# A minibinder against a molybdate transport regulator

The binder covers a largely helical surface of the target, a molybdate transport system regulatory protein from Bacteroidota. This surface offers a tyrosine and a tryptophan among polar and charged side chains, and it extends onto neighboring strands and loops.

Target sequence: MKKSTVKLKSKLWIEINGIKCFGPGPCTLLELIEETGSISQAAKKMNMSYKKAWEIVSRLNDVTGHQFVLSNTGGEHGGGSHISDKAKEMIRNYQHLQERLQGFLEREEGFIDI

Starting design, a minibinder of 70 residues: NAEVFLAMAELLEEIEKAIPKIGNEEEIREVEKAMDKATIEFMKDRSFEGAEKKFEEVKKELIEVEKKKQ

Structure prediction before any mutation:
Amino acid sequence: MKKSTVKLKSKLWIEINGIKCFGPGPCTLLELIEETGSISQAAKKMNMSYKKAWEIVSRLNDVTGHQFVLSNTGGEHGGGSHISDKAKEMIRNYQHLQERLQGFLEREEGFIDI
Amino acid sequence: NAEVFLAMAELLEEIEKAIPKIGNEEEIREVEKAMDKATIEFMKDRSFEGAEKKFEEVKKELIEVEKKKQ
């Protein structure tokens, strides 16, 4: 008889003033915008429409009062975009919390004895 | 304003449909850069007039790309 393997999974998202605005999807989108310099290329990599990517960033801006994506000046990069310091801070904090939460859940997996 | 967001969303969808027809990666990248710039400005201002002007600039660039293929 095969013994069961128990894995604890979680969903972590951030609500600001009761509005869900940050989680795995928005986090990945912002990282890809920084990596590619392009909202369009980031959306393509996620199999996401440009419209959806725009809506995600727009919601973050509205809820937080900060700009999460900025235009590059044309001189150094020939145009394009990058993420703001506020966006980098949010990514760092979210990933840190997610890592700590997952570590806690892994330590508690023995609590579920099947 | 919901009406302004809907109009912007429809414009973005039309532009996104047109991009693959360009056929030149450098020109596609330039259109994508202009689209990013316009959407970022729209998110700052929320005014339809400012955003429409920026998207008209993107449309003009796309038209110029199409003319070069002829």
């Amino acid at each position: 008889m095969k013994k069961s393997t128990v894995k604890l999974k979680s969903k972590l998202w951030i609500e600001i003033n009761g509005i869900k605005c940050f989680g795995p999807g928005p986090c990945t989108l912002l990282e890809l915008i920084e990596e590619t310099g392009s909202i369009s290329q980031a959306a393509k990599k996620m199999n996401m429409s440009y419209k959806k990517a725009w809506e995600i960033v727009s919601r973050l801006n509205d809820v937080t009062g900060h700009q999460f994506v900025l235009s590059n000046t044309g001189g150094e990069h020939g145009g394009g975009s990058h993420i703001s310091d506020k966006a980098k801070e949010m990514i760092r904090n979210y990933q840190h919390l997610q890592e700590r939460l997952q570590g806690f859940l892994e330590r508690e997996e023995g609590f579920i004895d099947i | 304003n919901a009406e302004v967001f809907l109009a912007m969303a429809e414009l973005l969808e039309e532009i996104e449909k047109a991009i693959p027809k360009i056929g030149n990666e450098e020109e596609i990248r330039e259109v994508e850069k202009a689209m990013d710039k316009a959407t970022i400005e729209f998110m700052k201002d929320r005014s339809f007039e400012g955003a429409e002007k920026k998207f008209e600039e993107v449309k003009k660039e796309l038209i110029e790309v199409e003319k070069k293929k002829q």

All structures and binding outcomes described here come from computation and have not been measured.

The binder meets the target mainly through its first two helices, both of which lie against target Y50 and W54. Each design is made from the best one so far, called the reference, and is compared with it. The starting design is the first reference.

## Around target W54 and Y50

Do F42->E in binder helix 2 and R46->V in the following loop weaken binding? Yes, predicted binding is far weaker.

Binder F42 rests against target W54, while binder R46 forms a salt bridge with target D62. Glutamate trades the ring packing for a hydrogen bond to W54, and valine makes no lasting contact. Losing either the nonpolar cover or the charge pair could be costly, but this design cannot separate the two.

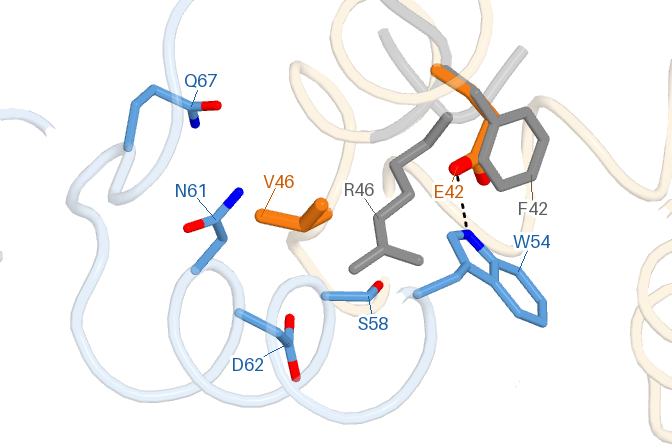
F42->E and R46->V near target W54, S58 and D62, with old side chains in gray, new ones in orange and target residues in blue. Each close-up shows one of several predicted models, with close polar atoms joined by dashes; a bond that most other predictions lack is treated as absent in the text.

Does L12->I in binder helix 1 compromise binding relative to the reference? No, it is predicted to roughly match it.

Leucine lies against target Y50 and W54, and isoleucine keeps both while also reaching target K51. Elsewhere, binder E16 and D36 gain hydrogen bonds, while E32, T39 and M43 give up some contact. The site seems to accept either aliphatic shape, and with no clear gain, leucine stays.

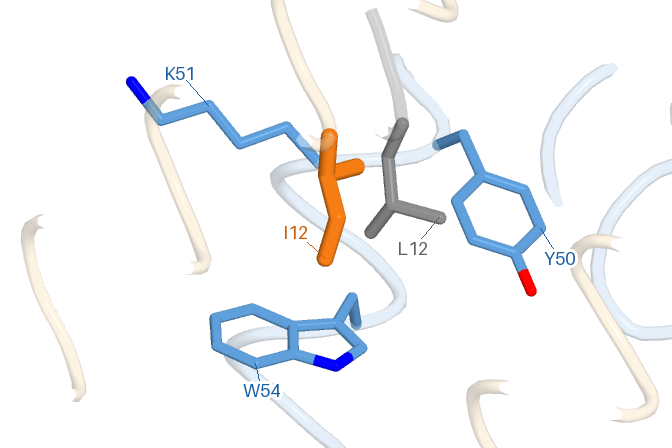
L12->I beside target Y50, K51 and W54.

Following T39->I in helix 2, how does the binder compare with the reference? It is expected to bind worse.

Binder T39 touches target Y50 and W54 and also hydrogen bonds to Y50. Isoleucine preserves the packing but has no hydroxyl for that bond, and binder F5 loses touch with target S58. The threonine hydroxyl probably contributes something that extra hydrocarbon cannot replace.

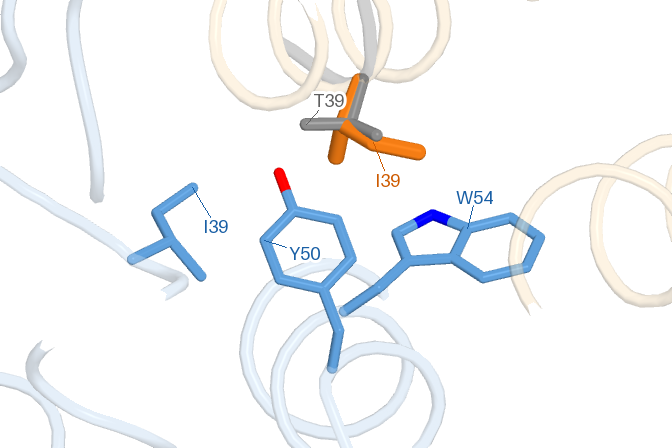
Binder T39->I with target I39, Y50 and W54.

## Along the second helix

Does D36->F weaken binding? Yes, and the predicted loss is large.

Binder D36 sits against target I39 and hydrogen bonds both to its backbone and to target Y50. With phenylalanine, the binder cannot be placed reliably on the target, so its new contacts are unknown. A bulky ring that cannot make those bonds is plausibly a poor fit for this polar site.

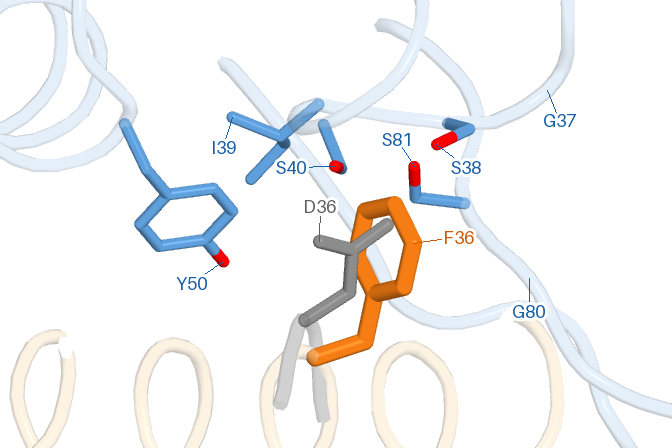
D36->F, with the variant laid onto the earlier design's pose, near target S38, I39, S40 and Y50.

Do R29->K and K37->H, both in binder helix 2, compromise binding relative to the reference? No, computed binding is about the same.

Binder R29 only grazes target T36, G37 and S38, and lysine there finds no consistent partner. Binder position 37 brushes target S71 as either lysine or histidine. Such marginal contacts probably explain the tolerance, and neither change is kept.

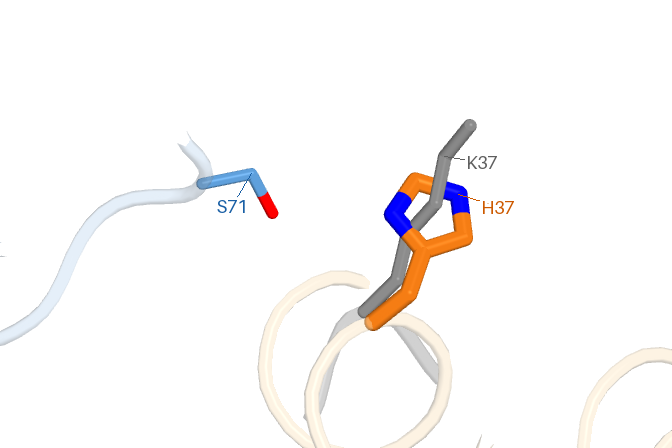
K37->H next to target S71.

After M35->F in helix 2, how does the binder measure up to the reference? Its modelled binding is worse.

Both side chains lean on target Y50, but the backbone hydrogen bond from binder position 35 to that tyrosine disappears. Binder K33 and I40 gain some packing, while helix 1 residues F5, A9 and L12 part from target S58, K51 and W54, respectively. The rigid ring may disturb how the two helices sit on the target.

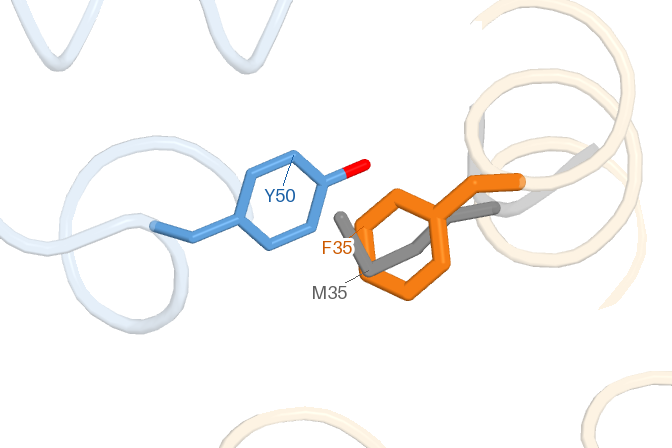
M35->F against target Y50.

## Along the first helix

Does A9->G weaken binding? No, it is predicted to strengthen it, and this design becomes the reference.

Binder A9 presses on target K51, whereas glycine only skims target K51 and W54. The contacts do not explain the gain. Glycine usually destabilizes a helix, though removing the methyl group might give these large target side chains more room.

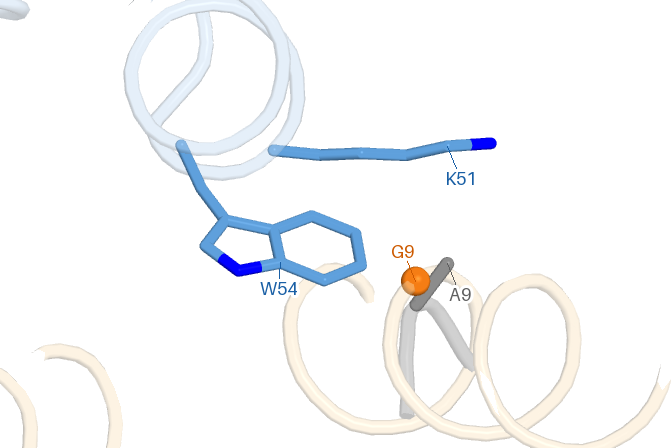
A9->G facing target K51 and W54.

Does F5->Y compromise binding relative to the new reference? No, the two are expected to bind comparably.

In the reference, binder F5 lies against target W54, E55 and S58. Tyrosine keeps W54 and E55 but loses S58, and its hydroxyl finds no hydrogen bond with the target. The added polar group appears to offer nothing, so the reference stands.

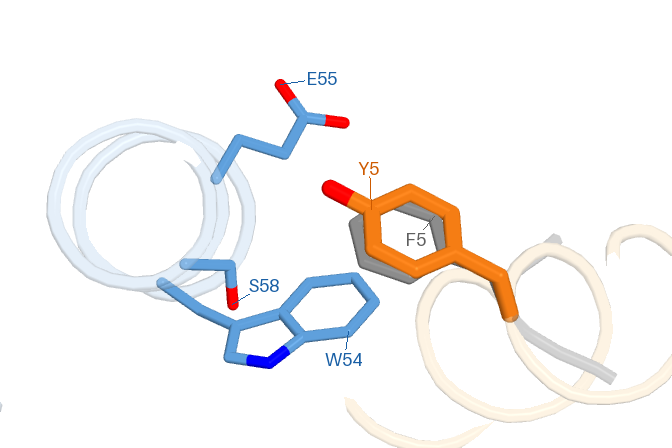
F5->Y alongside target W54, E55 and S58.

Following F5->L and E16->S, how does the binder compare with the reference? It is predicted to bind worse.

Leucine retains only the contact with target W54. Farther along the helix, binder E16 lies against target S49 and Y50 and hydrogen bonds to the Y50 backbone, while the shorter serine hardly reaches Y50. That lost bond is a plausible cause, although neither change is tested alone.

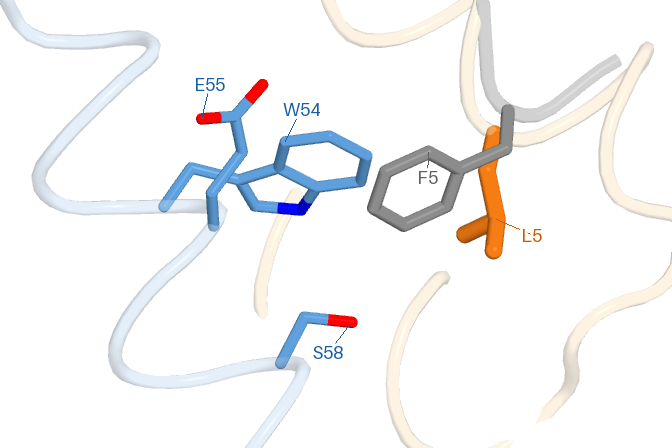
F5->L with target W54, E55 and S58.

## The second helix and the target's strands

Do E32->H and I40->M weaken binding? Yes, computed binding falls sharply.

Binder E32 hydrogen bonds to target S40 and Q41 and pairs with the positive charge of target K44, whereas histidine merely rests on S40. Binder I40 covers target strand residues V69, L70 and S71, and methionine loses S71. Binder D36 gains hydrogen bonds, but E13 loses its packing with target K51 and K33 lets go of target G78. The dismantled glutamate network may matter most, though the changes are only seen together.

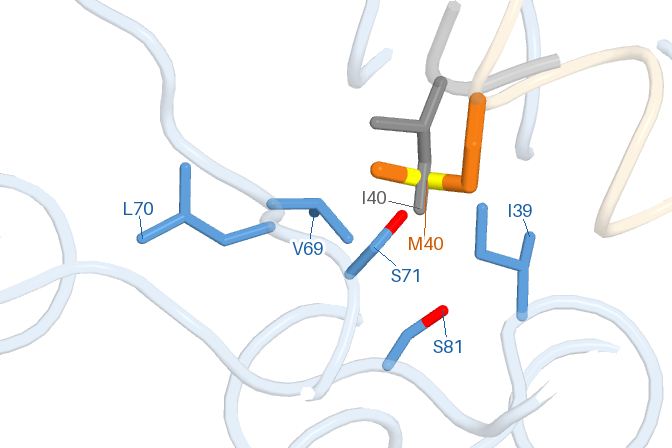
Binder I40->M by target I39, V69, L70 and S71.

Does T39->D compromise binding relative to the reference? Yes, it is predicted to compromise it severely.

Binder T39 combines a hydrogen bond to target Y50 with packing against both Y50 and W54. The aspartate design yields no trustworthy arrangement of the complex. A likely reason is the cost of stripping water from a charge beside two aromatic rings. Taken with the isoleucine result, this suggests that the site favors a small, neutral, hydrogen-bonding side chain.

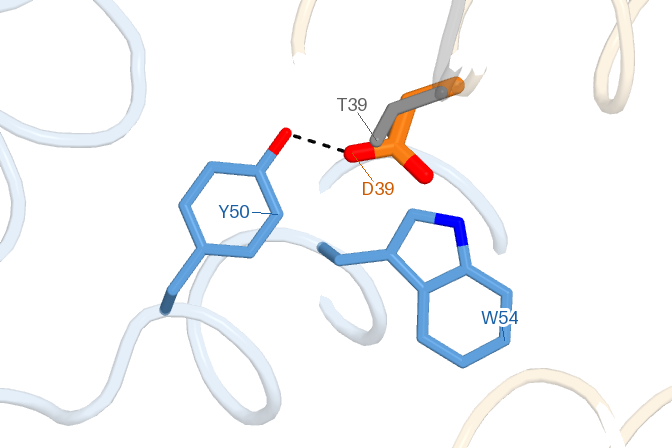
T39->D near target Y50 and W54.

With F42->H and M43->F, how does the binder fare against the reference? It is expected to bind less well.

Histidine still meets target W54. Phenylalanine keeps methionine's contacts with target W54, V57 and S58, and its backbone adds a hydrogen bond to target Q67. Binder D36 again gains hydrogen bonds as K33 leaves target G78. These contacts give no clear explanation, but a more polar ring at binder position 42 or a stiffer side chain at 43 may fit less snugly.

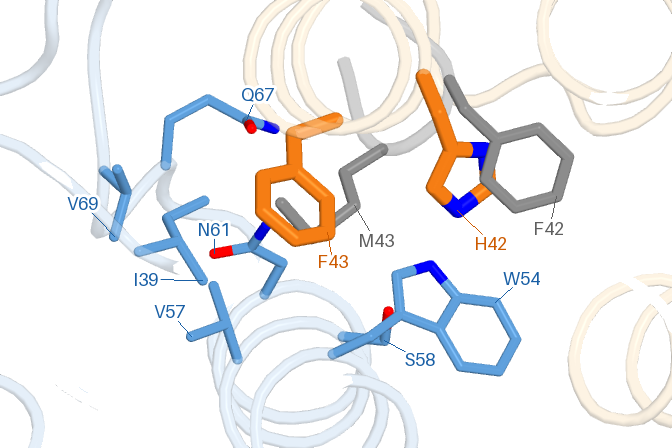
F42->H and M43->F with target W54, V57, S58 and Q67.

Does D36->V weaken binding? Yes, in the prediction it does.

Valine cannot make aspartate's hydrogen bonds to target I39 and Y50, and the binder shifts so that the valine meets target W54, V69, L70 and S71. Binder L12 picks up target K51, and binder I15 and I19 reach target Y50, but F5 loses its packing. Since both nonpolar replacements do poorly, the polar bonds of D36 probably help hold the binder in register.

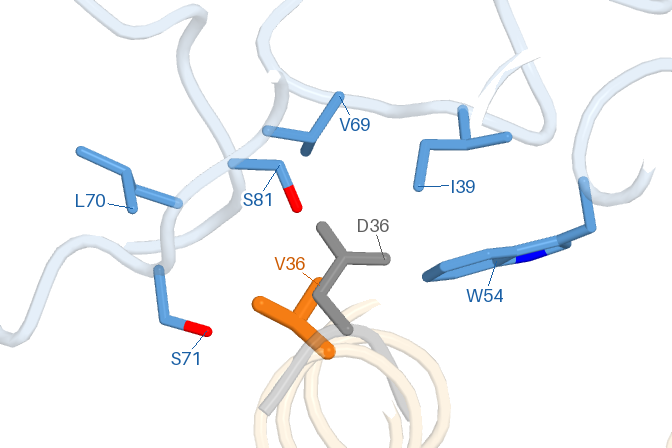
D36->V, with the old binder laid onto the new pose, near target I39, W54, V69, L70 and S71.

## The aromatic patch and its surroundings

Do F5->D in binder helix 1 and M35->L in helix 2 compromise binding relative to the reference? No, they are a predicted improvement, and both join G9 in the new reference.

Aspartate gives up phenylalanine's packing with target W54, E55 and S58, leaving only a light touch on W54. Leucine lies against target Y50, as methionine does. Binder R46 gains a hydrogen bond to target S58, and binder K33 loses its packing with target G78. Leucine may fit the tyrosine more neatly, or aspartate may suit the beginning of a helix, but neither change can be credited alone.

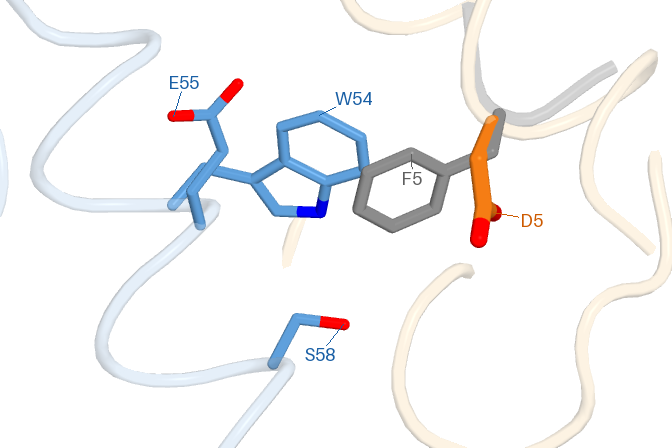
F5->D beside target W54, E55 and S58.

Following G50->N in helix 3, how does the binder compare with the reference? It is computed to bind better, and the change is carried forward.

Binder position 50 makes no persistent contact with the target as either residue, and the hydrogen bond between binder R46 and target S58 disappears. The contacts therefore do not account for the gain. Replacing a flexible glycine may steady the binder's own fold.

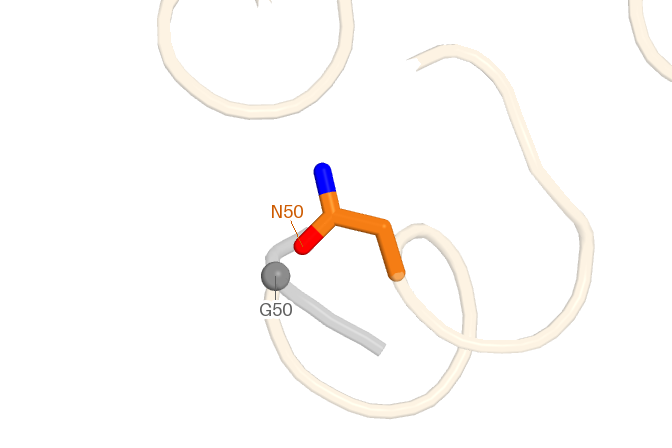
Binder G50->N, with the old binder laid onto the new pose and no target residue near enough to draw.

Do R29->Y and M43->Y in binder helix 2 weaken binding? Yes, modelled binding is weaker.

Tyrosine at binder position 29 loses arginine's faint contact with target G37 and S38. At position 43, tyrosine keeps target W54 and S58 but loses V57. Contacts around W54 also rearrange, with binder T39 and I40 gaining interactions while D5, M8 and F42 lose their packing. Since position 29 is peripheral, the bulkier residue at 43 is the likelier cause, though it is not isolated.

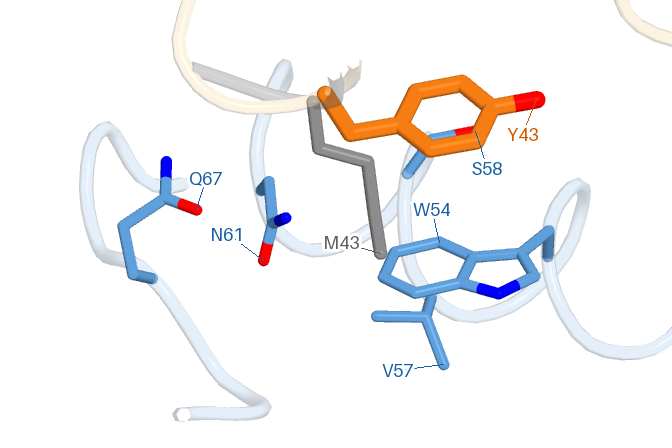
M43->Y facing target W54, V57 and S58.

## The interface as a whole

The best design carries F5->D, A9->G, M35->L and G50->N. It is predicted to bind far better than the starting design, and its interface is modelled with confidence.

Final sequence: NAEVDLAMGELLEEIEKAIPKIGNEEEIREVEKALDKATIEFMKDRSFENAEKKFEEVKKELIEVEKKKQ

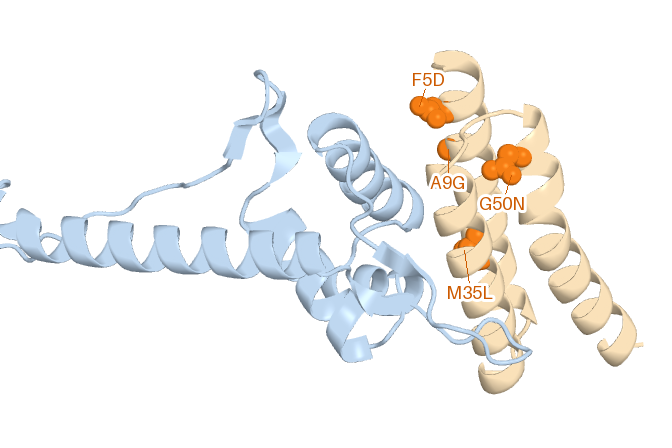
The whole final complex, with the target in pale blue, the binder in pale orange and side chains that differ from the start as orange spheres.

The predictions favor a binder that covers target Y50 and W54 with closely fitting nonpolar side chains, here M8, L12, L35, F42 and M43, while I40 reaches the target's strands. Binder position 12 accepts leucine or isoleucine. Position 5 need not be aromatic, at least alongside L35, as its aspartate rests against target W54 in the final model. Glycine is preferred to alanine at binder position 9, and asparagine to glycine at position 50, away from the interface.

They also favor specific polar partners. Binder D36 hydrogen bonds to the target's I39 backbone, S40 and Y50, and the small, neutral T39 also bonds to Y50. Binder E16 reaches the backbone of that tyrosine, while binder E13, E32 and R46 pair with the opposite charges of target K51, K44 and D62.

In the binder, the predictions argue against nonpolar residues at position 36, a charge or a purely nonpolar side chain at 39, and phenylalanine at 35. With less certainty, because the changes come in pairs, they also disfavor aromatic rings at 43, polar residues at 42, and giving up the polar contacts of E16, E32 or R46.